Substitutions in a minibinder against an Acidimicrobiia amidase domain-containing protein

The target was an N-acetylmuramoyl-L-alanine amidase domain-containing protein from Acidimicrobiia.

Target sequence: MKPEVDHQREERRSSMQDPNESFTVRGLSPTLPIHATSRVAASASDVWAILQEPGNLANVHPFCKSNPVERWPGPSGRDHVHYYSGVHYQRDVLEWIEGSGYDLIVGPPSGKIAIANWRILPSSQSTCDFGIEVTSYVRSDADPVKLEAYNTNVIQTISAYLDSVVRGVAHFAETGSPVNKNQFGAHQVYSPETQQ

Starting minibinder sequence: MIFLYFFLGSPDPKLFYSFLYLYDDDDDEISESEVESLNSEDFQELKDIYEDLQENNPDLSILDIIAKFIQKVKEFIRSR

Predicted starting complex, target first:
Amino acid sequence: MKPEVDHQREERRSSMQDPNESFTVRGLSPTLPIHATSRVAASASDVWAILQEPGNLANVHPFCKSNPVERWPGPSGRDHVHYYSGVHYQRDVLEWIEGSGYDLIVGPPSGKIAIANWRILPSSQSTCDFGIEVTSYVRSDADPVKLEAYNTNVIQTISAYLDSVVRGVAHFAETGSPVNKNQFGAHQVYSPETQQ
Amino acid sequence: MIFLYFFLGSPDPKLFYSFLYLYDDDDDEISESEVESLNSEDFQELKDIYEDLQENNPDLSILDIIAKFIQKVKEFIRSR
Repeated sequence: MKPEVDHQREERRSSMQDPNESFTVRGLSPTLPIHATSRVAASASDVWAILQEPGNLANVHPFCKSNPVERWPGPSGRDHVHYYSGVHYQRDVLEWIEGSGYDLIVGPPSGKIAIANWRILPSSQSTCDFGIEVTSYVRSDADPVKLEAYNTNVIQTISAYLDSVVRGVAHFAETGSPVNKNQFGAHQVYSPETQQ
Repeated sequence: MIFLYFFLGSPDPKLFYSFLYLYDDDDDEISESEVESLNSEDFQELKDIYEDLQENNPDLSILDIIAKFIQKVKEFIRSR
């Protein structure tokens, strides 16, 4: 089996088990996962306390206009993100990993768009690394040349989103101050800059 | 399930073209220039079309719905 890093998470991912098997069965396959990580000058438990708070995206997520909660925290969690662009996603917890993170299925209430894995990795008593990984799905029979072109554009777009969110978590954990709208740059999907 | 709502939730024609390029198997493929003419109202209408396809075809696979959607996109753009 894979070398031990996060034994329980690594084992699940190494077995190629997808928590949302319906995507795989319907002629869709996971493509290259996309992730972002930020070093945080705060402890893992400080970051975990932030992520457990109902409505925390209003403090950490630079594209989030509002974060209404149905249920949060916990393994049955559900909340909503209303982005500044007008996009609205529902988030459902697929797995809650006490002290370490969670797996979310995310998308409009009418459909799912992604699975996102949020993880906190301690590095010292007063520091940690915080990351988010998104697994996307494409047609299983995709033309490899077309898939490469697709991934180039999509990876860039999703990476910019994830980078802003992990930096927002780090900012709030380090300063106690909520992030500002677009603090790390605008995003064409979630919070575009206003043009004339 | 599928990133199509991601592509329809923003008026970004180049990003939307990336999706169409991957999934349009027809000989008469949508060109990038055709997609670049779409504005934000067009994207909202295409989102509504996609939602109607899903609602009206609950038994179709997502790939079959996407194929139908691409035909609707062609009709929408080329009817102008």

None of these binders was made or assayed, and all structures and effects on binding are predictions.

Trial 1. The predicted outcome of M1Q, F6Y, S10Q and Y23D for target engagement was a large loss. In the starting design, binder M1 shared a backbone hydrogen bond with target K112, F6 lay against target T157, V189 and Y190, S10 touched target V189, and Y23 rested on target R139 and hydrogen-bonded to its backbone. The variant could not be placed reliably, and no single substitution could be blamed. The starting design remained the template, the best design so far.

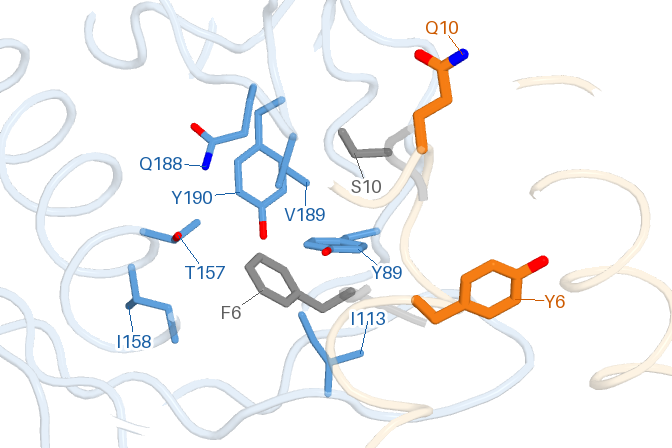
F6Y and S10Q laid onto the template's pose near target T157, V189 and Y190, with old side chains gray, new ones orange and target residues blue. In every panel, a dashed line is a polar contact in that particular model; the text goes by what most predictions agree on, which may be fewer bonds.

Trial 2. After F7G and L22F, the binder was predicted to hold the target far more loosely than the template did. Binder F7 had packed against target Y150 and V154, while L22 sat among target V138, K146, L147 and Y150. No dependable binding arrangement emerged. Glycine removes the ring and tends to destabilize helices, and phenylalanine may have been too bulky for the leucine's site; either could account for the loss. Neither was kept.

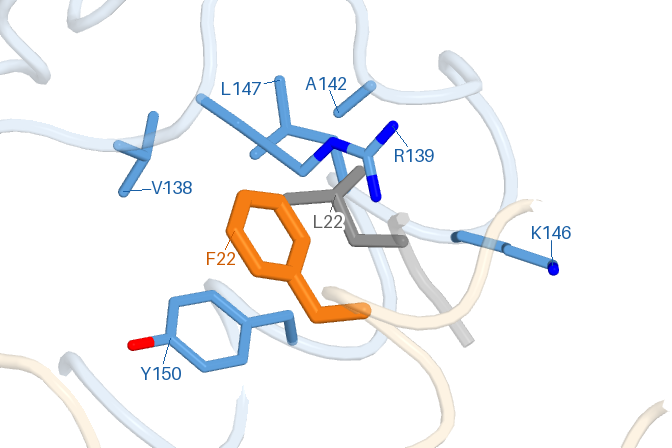
L22F among target V138, K146, L147 and Y150.

Trial 3. The Y21E variant's modelled engagement with the target likely remained steady. In the binder's second helix, Y21 had contacted target K146 and A149. Glutamate retained only K146, while binder L22 gained a contact with target A142. A negative charge near the lysine may have offset the loss of the ring. The template was unchanged.

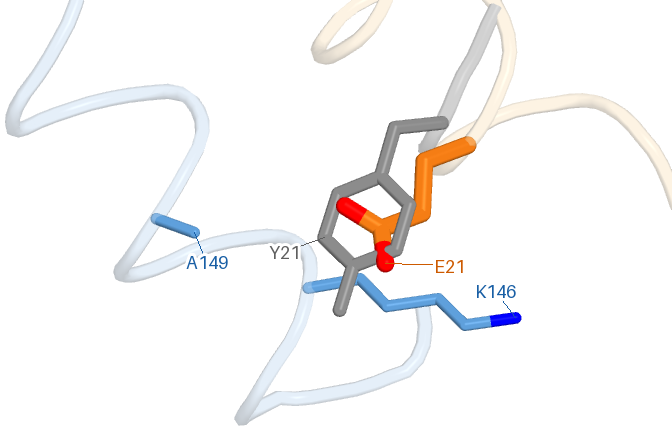
Y21E beside target K146 and A149.

Trial 4. L15E and Y23I were evaluated together for their effect on binding, and the prediction was strongly unfavorable. Binder L15, in the second helix, had rested against target N153 and T157, and Y23 had engaged target R139. The variant found no convincing position. Partly burying a charge at position 15 could be costly, as could losing tyrosine's ring and hydroxyl at position 23, but these effects were not separated. Both substitutions were discarded.

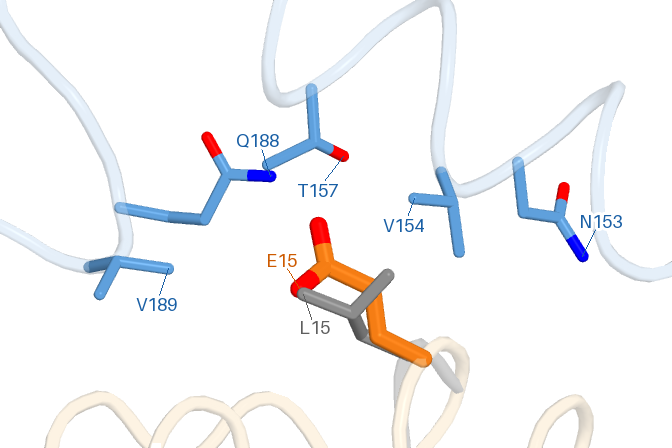
L15E laid onto the template's pose near target N153, V154 and T157.

Trial 5. Carrying L22Q, the design was probably a much weaker binder than the template, according to the prediction. Binder L22 had nestled among target V138, K146, L147 and Y150, with its backbone hydrogen-bonded to target R139. This substitution alone left the binding arrangement uncertain. Glutamine is close to leucine in size, so the likely difficulty was a polar amide in largely nonpolar surroundings. Leucine was retained.

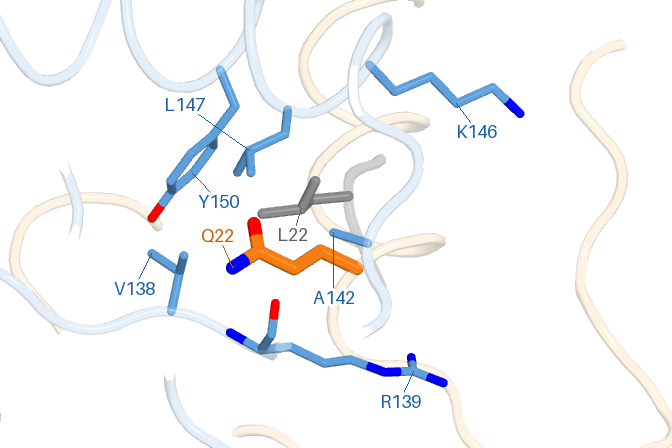
L22Q with target V138, R139, K146, L147 and Y150.

Trial 6. The computed outcome of Y23R and D25N for engagement was a large loss. Both binder residues had held target R139, Y23 through packing and a hydrogen bond to its backbone, and D25, in the following loop, through a salt bridge. No reliable complex was obtained. Removing a negative charge while adding a positive one plausibly turned attraction to the arginine into repulsion. The template stood.

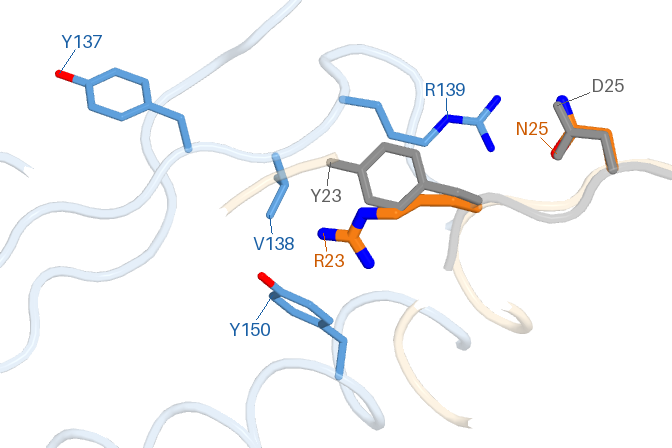
Y23R and D25N laid onto the template's pose near target Y137, V138, R139 and Y150.

Trial 7. After F3D and Y21W, the binder was predicted to hold the target more tightly than the template did. In the binder's N-terminal loop, F3 had contacted target I113, S136 and I158, whereas D3 lay against target P108. Binder W21 preserved the packing against target K146 and A149 and added a hydrogen bond from its own backbone to K146. The larger ring may have seated better on this target helix, although the rearranged loop could also have contributed. This variant became the template.

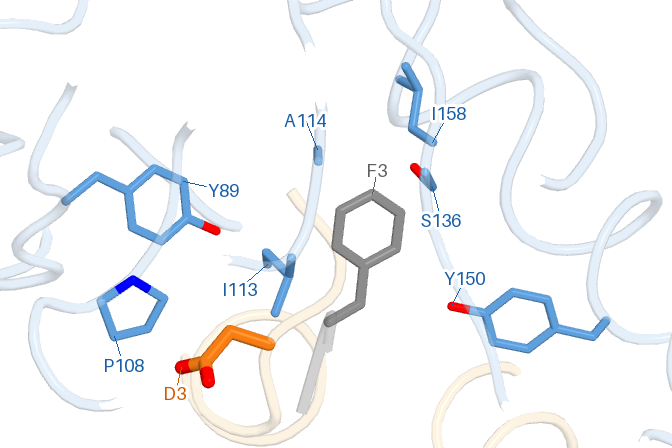
F3D with target P108, I113, S136 and I158.

Trial 8. With D3F and K14I, modelled engagement likely faded. The restored phenylalanine touched target I113 in place of P108, and the binder shifted on the target. Binder position 14, in the second helix, only grazed target N153 as either lysine or isoleucine. The result was consistent with aspartate being preferable at position 3, but a cost from placing β-branched isoleucine in a helix could not be excluded. The template kept D3 and K14.

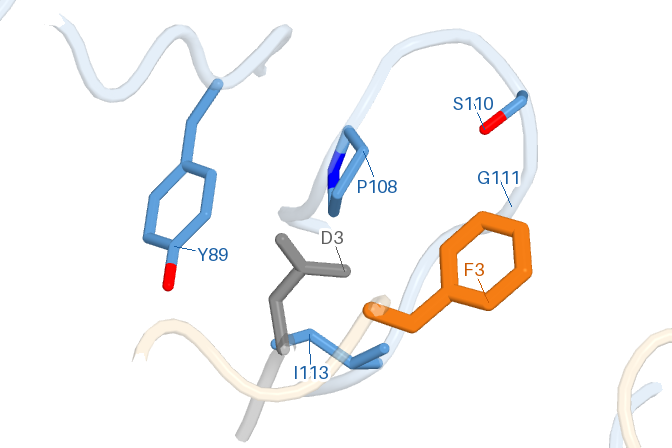
D3F near target Y89, P108 and I113.

Trial 9. G9K was evaluated for its effect on binding, and the prediction was neutral. G9, in the binder's first helix, had made no persistent target contact. Lysine reached target S85, G86 and V87, and binder K14 gained packing against target N153. These additions brought no clear benefit, perhaps because restraining a flexible side chain offset them. The substitution was not adopted in this trial.

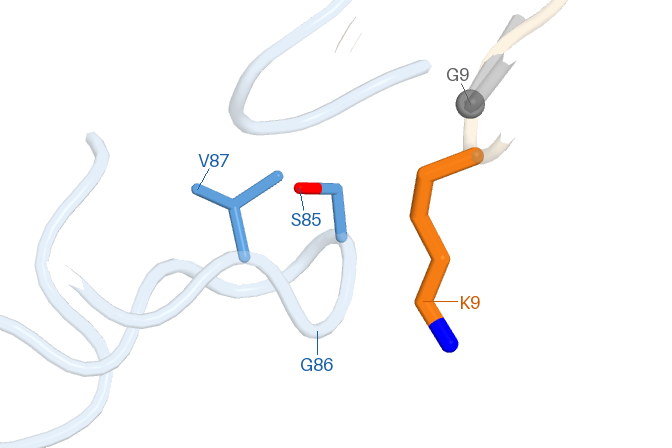
G9K beside target S85, G86 and V87.

Trial 10. Carrying I2P, G9K, S31K and Q44K, the design was predicted to be a stronger binder than the template. Binder I2 had only brushed target I113, S136, Y150 and I158; proline settled against I158 and may have stiffened the N-terminal loop. Binder K9 hydrogen-bonded to the backbone of target S85, touched target V189 and used its own backbone to bond to target Q196. Binder K14 again met target N153, while positions 31 and 44 had no lasting target contact before or after. G9K alone had been neutral, so the gain presumably required at least one of the other substitutions. All four entered the template.

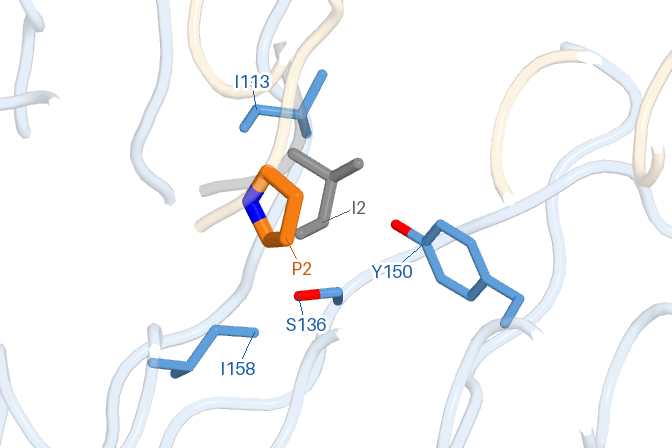
I2P with target I113, S136, Y150 and I158.

Trial 11. The predicted outcome of F6N, S10R, K14Q and L22M for engagement was a large loss. Binder F6 had covered target T157, V189 and Y190, S10 had touched target Q188, K14 had met target N153, and L22 had occupied the site around target V138 and L147. The variant could not be positioned with confidence. Altering two hydrophobic anchors at once, F6 and L22, offered a plausible explanation, although the individual costs were unknown. None was carried forward.

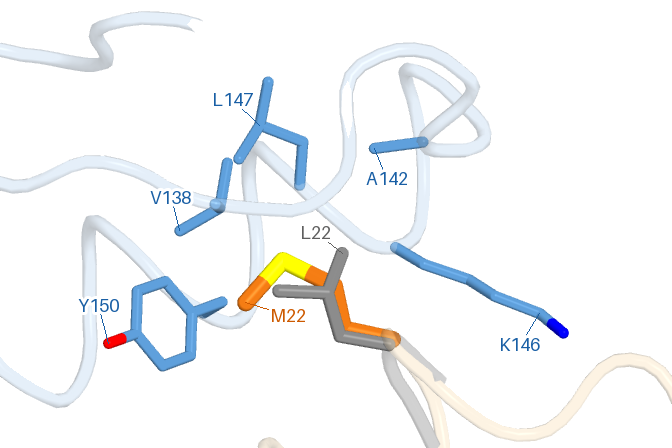
L22M laid onto the template's pose among target V138, K146, L147 and Y150.

Trial 12. After P11G, the binder was expected to grip the target more tightly than the template did. P11, in the loop between the binder's first two helices, had only skimmed target Q196, and glycine made no stable contact, so the contacts did not explain the gain. A more flexible connection may have let the flanking helices settle better on the target. The variant became the template.

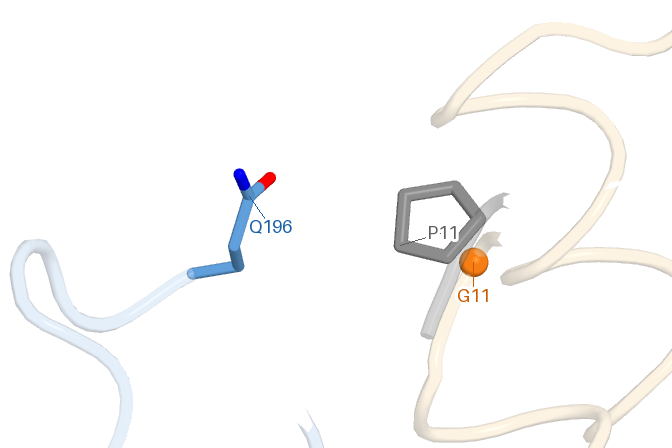
P11G with target Q196.

Trial 13. With P2F, K9N, W21Y and K68L, computed engagement likely fell sharply. Binder position 2 moved from target I158 to target F23 and S136. The shorter N9 kept target V87 but lost S85 and V189, and Y21 lacked the backbone hydrogen bond to target K146. Binder position 68 made no sustained contact in either form. Elsewhere, binder M1, S10 and F19 lost their packing against target Y89, Q188 and Y150, respectively, while binder Y5 and L63 gained target P108 and L28. Such scattered changes suggested a less favorable seating of the whole interface, and the template was retained.

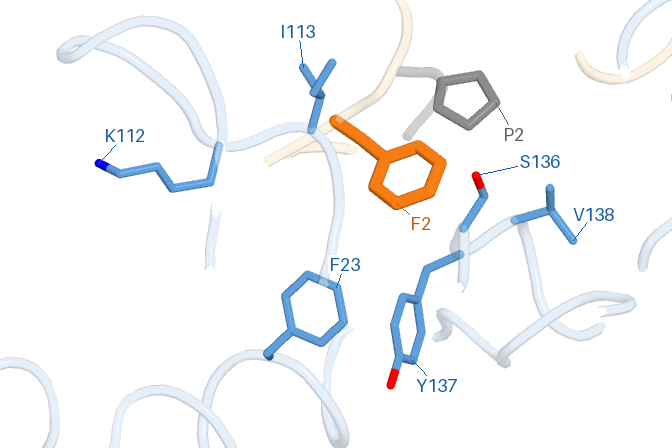
P2F near target F23, I113 and S136, with the template laid onto the variant's pose.

Trial 14. K9G and W21Y were evaluated together, and the predicted effect on binding was unfavorable. Glycine gave up lysine's hydrogen bond and packing around target S85 and V87, and only grazed target Q188 and V189. Tyrosine still lay against target K146 and A149, but the backbone hydrogen bonds from binder positions 21 and 24 to K146 disappeared, as did binder F19's contact with target Y150. New contacts from binder D3 to target Y89 and P108, and from binder Q54 to target S110, did not compensate. The neutral result for G9K alone pointed toward W21Y as the cause, though it came from an earlier template. Neither reversion was kept.

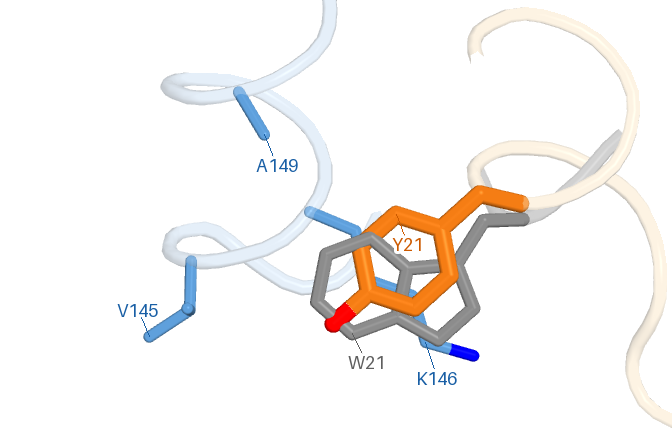
W21Y beside target V145, K146 and A149.

Trial 15. Carrying S10T, the design was probably no different from the template in predicted binding. S10, in the binder's first helix, had packed against target Q188, whereas threonine made only glancing contact with Q188 and V189. Binder F6 gained target H187, while K9 lost its hydrogen bond to the backbone of target S85. These small changes may have cancelled out, and serine was retained.

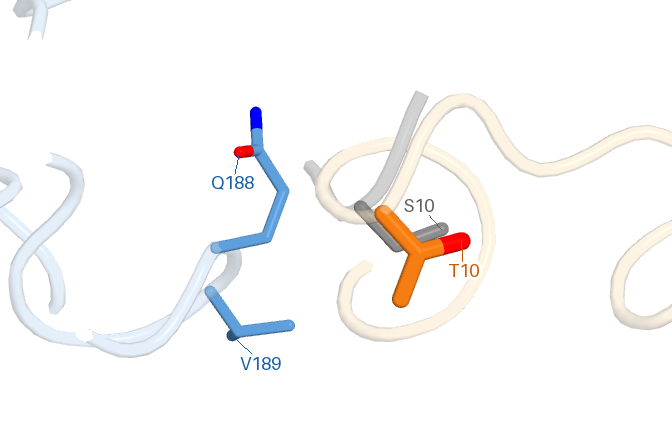
S10T beside target Q188 and V189.

The best design overall came from trial 12 and carried I2P, F3D, G9K, P11G, Y21W, S31K and Q44K. Its interface was modelled with confidence, and it was predicted to bind far better than the starting design.

Final sequence: MPDLYFFLKSGDPKLFYSFLWLYDDDDDEIKESEVESLNSEDFKELKDIYEDLQENNPDLSILDIIAKFIQKVKEFIRSR

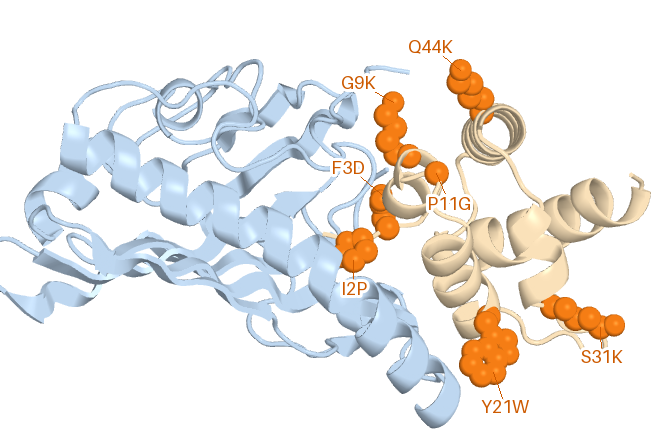
The final complex, with the target pale blue, the binder pale orange and side chains differing from the start as orange spheres.

The predictions favored a hydrophobic face across the binder's first two helices: aromatic F6 against target T157, V189 and Y190, F7 and F19 against target Y150, aliphatic L15 against target N153 and V154, and L22 among target V138, K146, L147 and Y150. Beside this face, two basic target residues each suited an aromatic and an acidic partner, with R139 held by binder Y23 and D25, and K146 by binder W21 and E29. Glycine was favored over proline at binder position 11, whereas P2, D3, K9 and W21 were supported only in combinations.

The clearest thing to avoid was a polar side chain such as glutamine at binder position 22. Every combination replacing binder F6, F7, L15, L22, Y23 or D25 was also strongly disfavored, although most individual costs remained unresolved. Binder positions 9, 10 and 21 each tolerated a single substitution, and extra contacts did not by themselves ensure better predicted binding.